Designing a Minibinder for a Class I SAM-Dependent Methyltransferase

The starting design is an 83-residue helical minibinder that lays its second helix across the target, a class I SAM-dependent methyltransferase, with its first and third helices touching at the edges. Every structure here is generated by a model, and every outcome is predicted from those structures rather than measured.

Target sequence: MLTVDFSRFPLAPGDRVLDLGCGGGRHAFECYRRGAQVIALDRNAEEIAEVRKWFAAMEEAGEAPAGATATAMEGDALALPFEDETFDRVIISEVMEHIPDDIGVLAEMVRVLKPGGLIAVTVPRWLPEKICWALSDAYHEVEGGHIRIYRGDELLAKMRGAGLRPYGTHHAHGLHSPYWWLKCAFGVDNDGALPVKLYHKLLVWDIVKRPLATRLAESALDPLIGKSFVAYAAKPHRPAEPEHAAEPQQPAEPEQPAEPQQVAAESGA

Starting design: MDFKEIMRRLEEAMIKLLNRAGGNPDKQKQVLKFFLKVYGFVREYYYYLGDIDPEDVKLIIRRVYEDYGDDEDIFDDFLKVFQ

Predicted starting complex, target first:
Amino acid sequence: MLTVDFSRFPLAPGDRVLDLGCGGGRHAFECYRRGAQVIALDRNAEEIAEVRKWFAAMEEAGEAPAGATATAMEGDALALPFEDETFDRVIISEVMEHIPDDIGVLAEMVRVLKPGGLIAVTVPRWLPEKICWALSDAYHEVEGGHIRIYRGDELLAKMRGAGLRPYGTHHAHGLHSPYWWLKCAFGVDNDGALPVKLYHKLLVWDIVKRPLATRLAESALDPLIGKSFVAYAAKPHRPAEPEHAAEPQQPAEPEQPAEPQQVAAESGA
Amino acid sequence: MDFKEIMRRLEEAMIKLLNRAGGNPDKQKQVLKFFLKVYGFVREYYYYLGDIDPEDVKLIIRRVYEDYGDDEDIFDDFLKVFQ
């Protein structure tokens, strides 16, 4: 199960993709299968070591088209080791809620993204996450836990403030919100509670068998109680050089090239 | 048996099966593809549910066998991880 919807976040073979804060690499692996040149970056060296093993196994198994590449590296989202305008696509999924300087992370993502490139951002959705926080302190009071809950309009405003132009949003994982509400209500470590166990079995069935019934139920629930909020945005193209701004109605009166006063124009002949 | 131990045992099973493939490239790819599918489902389960039950890993292995497999020996060896 992916959180980014690639029908709304188009990816072509050969695109250069950064999966920023890749964790276990789910989105990076899918980008690789689609033929991208993928860099998976995370600060957690242990996760990166596992992602690197995965990429090696996928390459050996022939899981991606020819020309696809995959690199896993340790790095800091606030100081990315890439030049400006390197990537066609940037994904950041379930990361920004953990980072105090989320505006700085957005600035780095925009810096490394090409003009006309696309960004996908996913975060916990406000209301389902707020309910979990209200029901259980143990849910979010852990090392490396969530330090904020985004409102959708807040996230979009931050993306716009970074110079991005949002073009779509949706929700995902609507079957999973009630599970986490039950866990928060009965105690996040109390897996023995009957309602939690029964719902857990439903989710395992959905994950393993992908029945049409649970797929349709999730699609219907996503707008109402979807656990994740997903936002897609574009970095504007550089403005084409306007004819009137760069070249008034005539070719700009060139600073006369002194020497050639169009010497080149006379020399040929 | 926690998530890290489950993952470790699946990796060990994969390594043993790769060694038994004896350099046969088709067999090695078959083992790798099976492992990648099982391992992917197990990580996804853990990511979304925050836990992992070894009995459910057996369901995952069986599902992957039903969808992918034609080699019962590979699938039986992965199932033995949880005996």
């Amino acid at each position: 199960m992916l959180t980014v919807d690639f029908s709304r976040f188009p990816l072509a073979p050969g695109d250069r993709v950064l999966d920023l804060g890749c964790g276990g690499g789910r989105h990076a692996f899918e980008c690789y299968r689609r033929g991208a040149q993928v860099i998976a970056l995370d600060r957690n060296a242990e996760e990166i070591a596992e992602v690197r093993k995965w990429f090696a196994a996928m390459e050996e198994a022939g899981e991606a088209p020819a020309g696809a590449t995959a690199t896993a590296m340790e790095g800091d989202a606030l100081a990315l080791p890439f030049e400006d305008e390197t990537f066609d696509r940037v994904i950041i999924s379930e990361v920004m809620e953990h980072i105090p300087d989320d505006i700085g992370v957005l600035a780095e993502m925009v810096r490394v993204l090409k003009p006309g490139g696309l960004i996908a951002v996913t975060v916990p959705r406000w209301l389902p996450e707020k309910i979990c926080w209200a029901l259980s302190d143990a849910y979010h009071e852990v090392e490396g836990g969530h330090i904020r809950i985004y409102r959708g309009d807040e996230l979009l405003a931050k993306m716009r403030g970074a110079g991005l132009r949002p073009y779509g949003t949706h929700h995902a994982h609507g079957l999973h919100s009630p599970y986490w509400w039950l866990k928060c209500a009965f105690g996040v470590d109390n897996d023995g509670a009957l309602p939690v166990k029964l719902y857990h079995k439903l989710l395992v069935w959905d994950i393993v068998k992908r029945p049409l019934a649970t797929r349709l139920a999730e699609s219907a629930l996503d707008p109402l109680i979807g656990k994740s909020f997903v936002a897609y945005a574009a970095k504007p193209h550089r403005p084409a050089e306007p004819e009137h701004a760069a070249e008034p109605q005539q070719p700009a009166e060139p600073e006369q090239p002194a020497e050639p006063q169009q010497v080149a124009a006379e020399s040929g002949a | 048996m926690d998530f890290k131990e489950i993952m470790r045992r699946l990796e060990e099973a994969m390594i043993k099966l790769l060694n038994r493939a004896g350099g046969n490239p088709d067999k090695q790819k078959q083992v790798l593809k099976f492992f990648l599918k099982v391992y992917g489902f197990v990580r996804e389960y853990y990511y979304y549910l925050g836990d992992i039950d070894p009995e459910d890993v057996k369901l995952i292995i069986r599902r992957v066998y039903e969808d992918y497999g034609d080699d019962e020996d590979i699938f039986d060896d992965f199932l033995k991880v949880f005996q």

Binder L36 and Y39 sit against target W54, while binder Y48 lies among target M1, R26, H173 and H176. Binder L49 rests on target Y179, H200, L203 and I207, and helix 3 runs past target V204, V208 and K209. Each step mutates the running best and is compared with it.

1. What happens with E44D and Y48F in helix 2? Both original residues hydrogen-bond to the backbone of target M1, and the tyrosine also bonds to target R26 and H173. Result: the design ranks higher and becomes the running best. D44 keeps its predecessor's bond. F48 loses the hydroxyl's bonds but keeps the ring packing and a backbone bond to target W180, suggesting that the ring matters more than the hydroxyl.

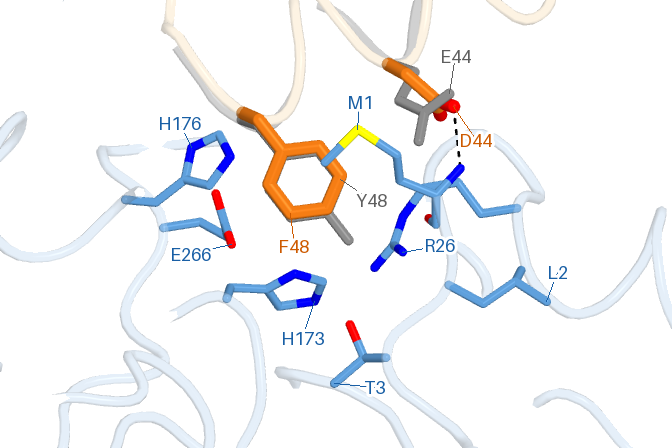
Y48F and E44D beside target M1, R26, H173 and H176, with old side chains gray, new ones orange and target residues blue. These views use one predicted model apiece and draw its polar contacts as dashes; a bond that most other predictions lack is treated as absent in the text.

2. How do Y39W and F41M fare? Y39 hydrogen-bonds to target W54 and leans against it, and F41 touches target I207. Result: computed binding is about unchanged, and the running best stays. W39 contacts target F29 and W54, and M41 shifts to target V208. The added packing may offset the lost hydrogen bond.

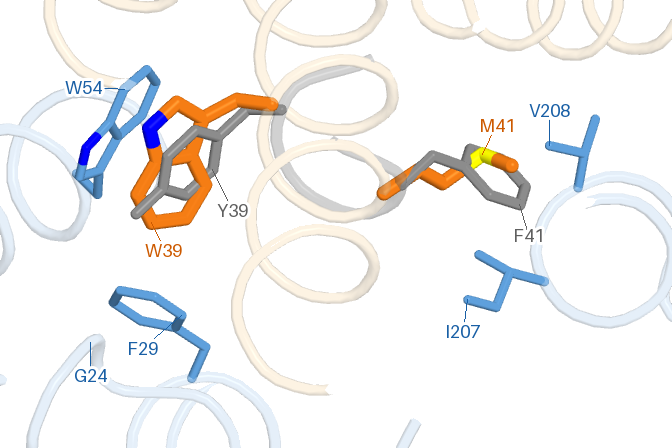
Y39W and F41M with target F29, W54, I207 and V208.

3. What about L32M, K33Q, D51M and R63A? L32 and K33 touch target A61, loop residue D51 hydrogen-bonds to target H200, and R63 bonds to the backbone of target V208. Result: this variant scores below the running best. M32 moves to target A57, and Q33 bonds to the backbone of target A61. M51 and A63 still make contact but lose their hydrogen bonds, a possible source of the cost.

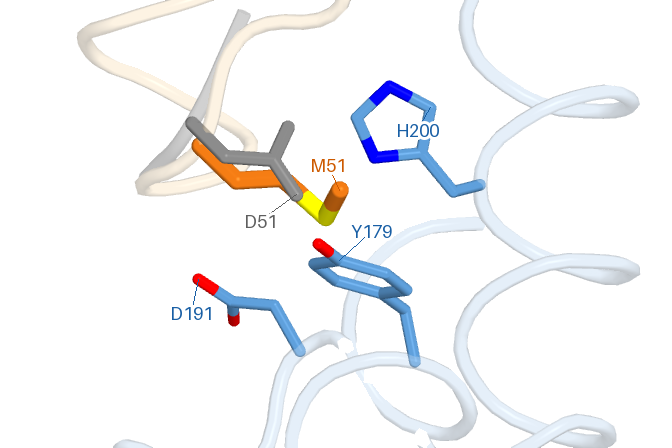
D51M near target Y179, D191 and H200.

4. What follows from E11D and Y39P? E11, in helix 1, forms a salt bridge with target K53, and both original residues contact target W54. Result: computed binding goes down sharply. D11 keeps the salt bridge but leaves the tryptophan, which P39 touches without a hydrogen bond. Proline lacks a backbone NH and may also disturb helix 2.

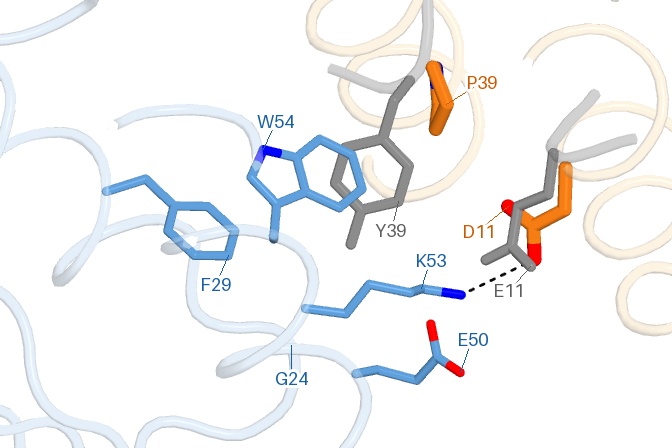
E11D and Y39P facing target E50, K53 and W54.

5. Where do E11F, F35D, Y47H and L49T take us? E11 pairs with target K53, F35 touches target W54, Y47 bonds to target R26, and L49 covers the patch around target L203. Result: the design ranks lower. H47 keeps its bond, but F11 finds no stable partner and D35 only grazes the tryptophan. T49 lets go of target H200, L203 and I207, so lost hydrophobic packing probably contributes.

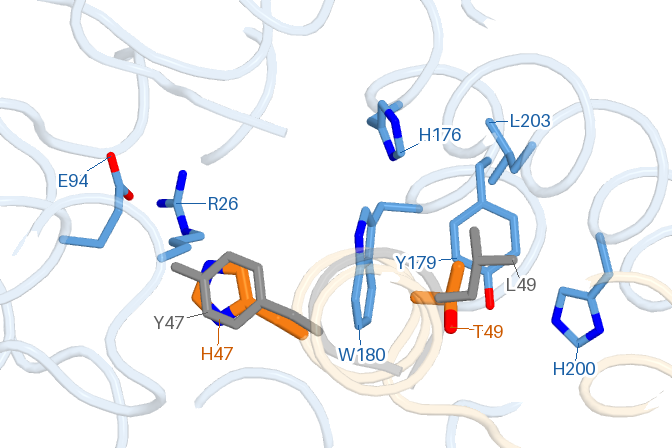
L49T and Y47H with target R26, Y179, H200 and L203.

6. What does the model make of N24D, Y39P, F41Y and D77G? N24 and D77 have no lasting target contacts, while Y39 meets target W54 and F41 meets target I207. Result: the set is disfavored by the calculation. P39 again packs without a hydrogen bond, and Y41 only brushes target I207 and V208. Proline and glycine may also destabilize their helices.

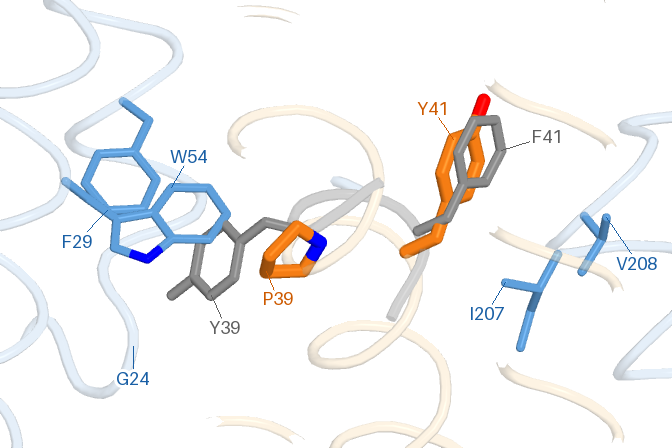
Y39P and F41Y beside target W54, I207 and V208.

7. Suppose we make Y39H, F41W, Y47E and F48Y: which way does the prediction move? Y39 and F41 contact target W54 and I207 respectively, and Y47 and F48 both lie against target R26. Result: the variant ranks far lower. E47 gains a salt bridge with target R26 and Y48 restores the hydroxyl's bonds, but H39 lacks the tyrosine's hydrogen bond and W41 makes little contact. New polar bonds may not repay lost aromatic packing.

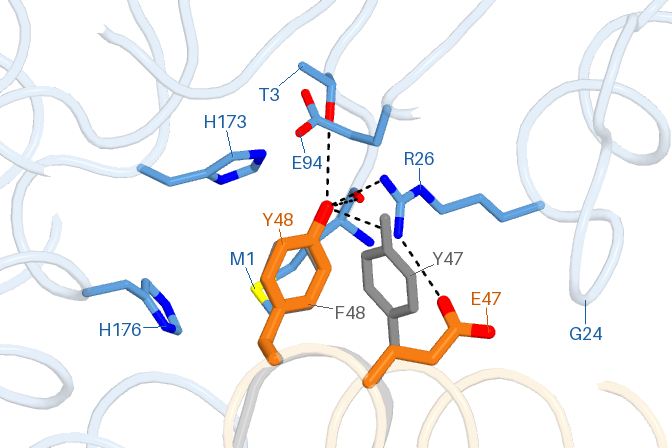
F48Y and Y47E among target M1, T3, R26 and H173.

8. How do Q28Y and K33V compare with the running best? Q28 has no persistent target partner, and K33 rests on target A61. Result: the design is less likely to bind, by the model. Y28 hydrogen-bonds to target E60, but V33 hardly reaches target A61. Binder E11 also loses its salt bridge and binder Y39 its hydrogen bond, which may outweigh the gain.

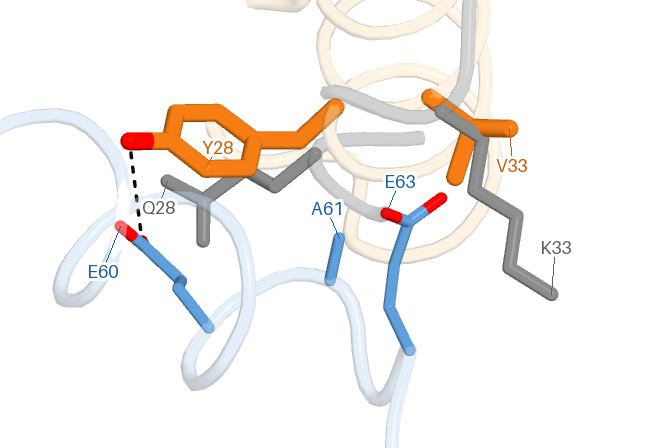
K33V and Q28Y near target E60, A61 and E63.

9. What comes of K29I, R43Q, Y47W and L49Y? K29 touches target A61, R43 and Y47 touch target R26, and L49 sits against target Y179 and L203. Result: computed binding falls a long way. I29 makes little contact, Q43 bonds to the backbone of target G24, and W47 packs on target R26 without bonding to it. Y49 keeps the leucine's packing partners but loses the backbone bond to target Y179, perhaps because the ring is too bulky.

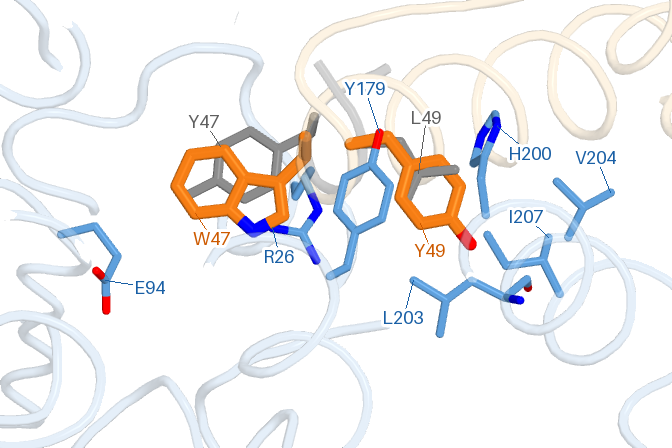
L49Y and Y47W with target R26, E94, Y179, H200 and L203.

10. And E11D, D44E, I60L and R63P? E11 contacts target K53 and W54, D44 bonds to target M1, I60 grazes target V208, and R63 bonds to that valine's backbone. Result: this combination scores far below the running best. E44 adds contact with target I207 and L60 with target V208, but binder positions 11 and 35 both leave target W54. P63 loses the hydrogen bond and may distort helix 3.

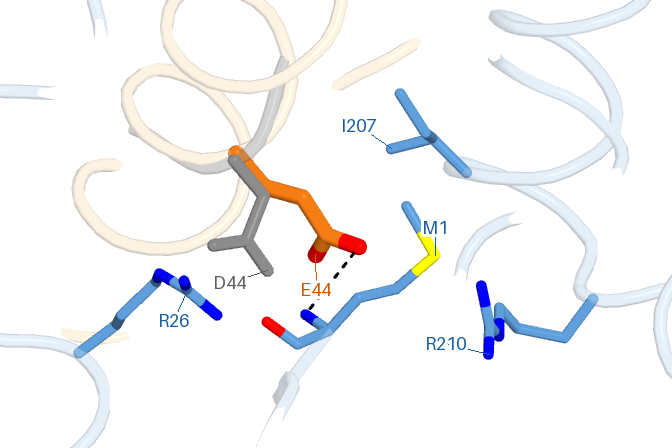
D44E beside target M1, R26 and I207.

11. What should we expect from Y45I, D51H, L59Y and F75Y? Y45 touches target H200 and V204, D51 sits near the like-charged target D191, L59 scarcely reaches target V208, and F75 has no regular target contact. Result: computed binding goes up, and all four mutations are carried forward. I45 meets target V204 and I207, H51 rests on target D191 and H200, and Y59 spans target V204, V208 and K209, while Y75 stays off the interface. Broader packing and relief of charge repulsion are both plausible reasons.

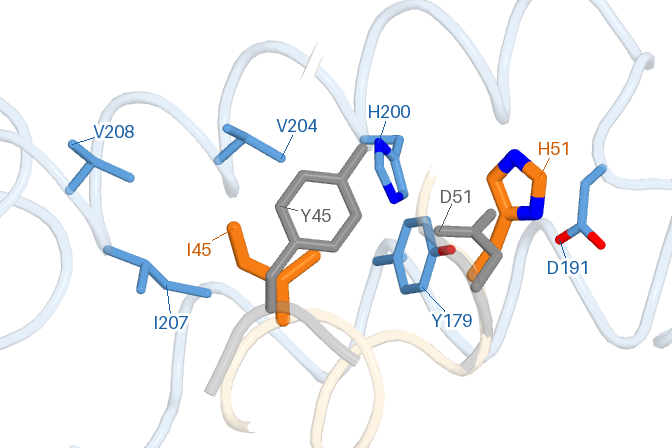
D51H and Y45I against target D191, H200, V204 and I207.

12. What is the effect of L32D, K33E, L49E and Y59G? L32 touches target E60 and A61, K33 touches the same alanine, and L49 and Y59 cover the stretch from target H200 to K209. Result: the calculation strongly disfavors the variant. D32 faces the like charge of target E60, E33 makes little contact, and G59 has no steady partner. E49 bonds to target H200 but leaves target I207, and placing a charge on this largely nonpolar patch is probably costly.

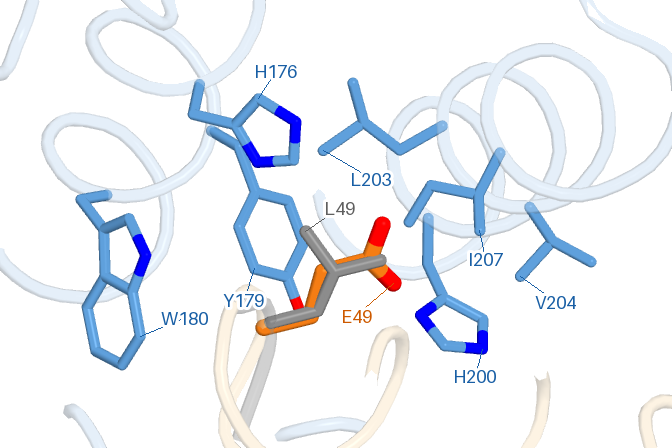
L49E among target Y179, H200, L203 and I207.

13. How does the design respond to G22A, R43Q, R63E and D73E? G22 and D73 lack stable target contacts, R43 now pairs with target E47 and touches target W54, and R63 lies against target V208 and K209. Result: it ranks higher and becomes the running best. Q43 gives up the salt bridge but stays on the tryptophan, and A22 and E73 remain without partners. Binder E63 forms a salt bridge with target K209, a likely benefit, though this step does not isolate it.

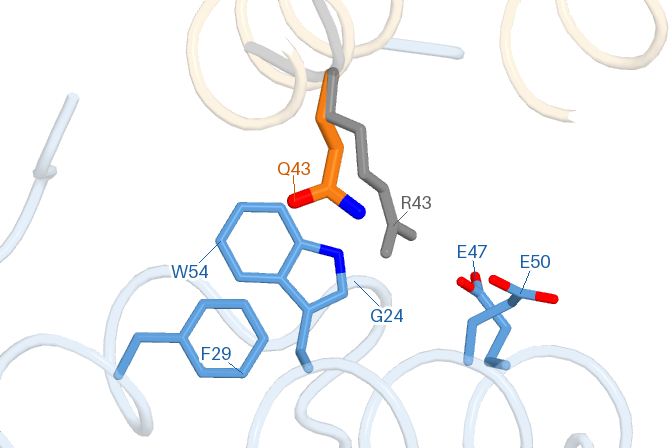
R43Q near target G24, E47 and W54.

14. What do K33R and Y39P do here? K33 touches target A61, and Y39 now hydrogen-bonds to target E50 while leaning on target W54. Result: the pair scores below the running best. R33 bonds to the backbone of target A61, while P39 keeps the packing but loses the hydrogen bond. That loss or a strained helix could explain why every variant containing P39 ranks lower.

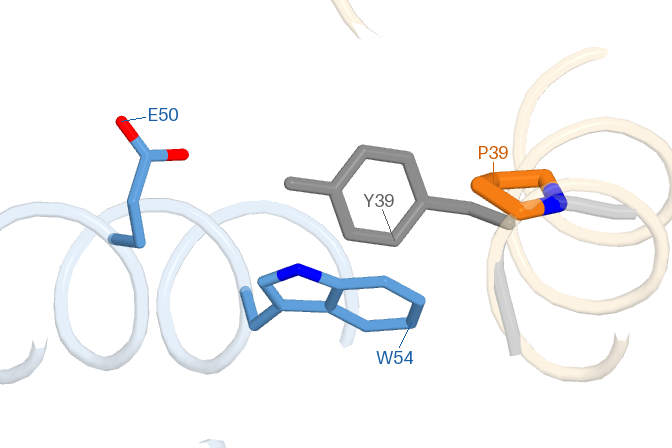
Y39P beside target E50 and W54.

The overall best is the design from step 13, which combines the mutations of steps 1, 11 and 13. It ranks far higher than the start, and its interface is predicted with confidence.

Final design: MDFKEIMRRLEEAMIKLLNRAAGNPDKQKQVLKFFLKVYGFVQDIYYFLGHIDPEDVKYIIREVYEDYGDDEEIYDDFLKVFQ

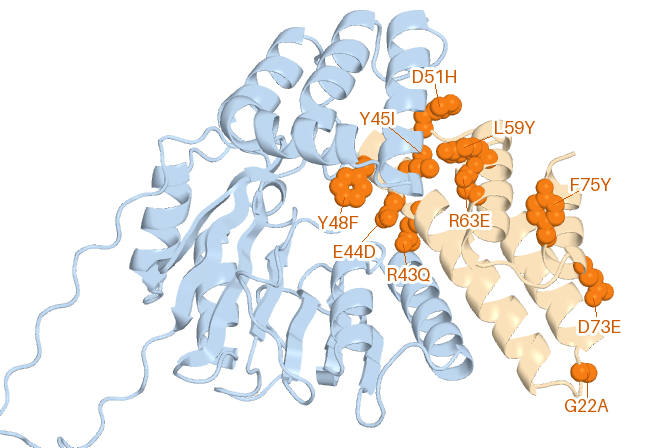
The whole final complex, with the target pale blue, the binder pale orange and side chains that differ from the start as orange spheres.

What, then, does this target want from a binder? Because the mutations come in groups, preferences at single positions are inferences. The predictions favor an unbroken helix 2, with L36 and an aromatic residue at 39 against target W54. Further along, they favor D44 bonding to target M1, phenylalanine at 48 among target R26, H173 and H176, and leucine at 49 on the patch around target Y179 and L203. Binder F41, I45 and Y59 suit the nonpolar surface of target V204, I207 and V208.

At the edges, the predictions favor histidine over aspartate at binder position 51, near target D191, and an acid at binder position 63, facing target K209. They disfavor designs with proline in the contacting helices, an acid at binder position 32 beside target E60, a polar or bulky replacement for binder L49, or no side chain at binder position 59.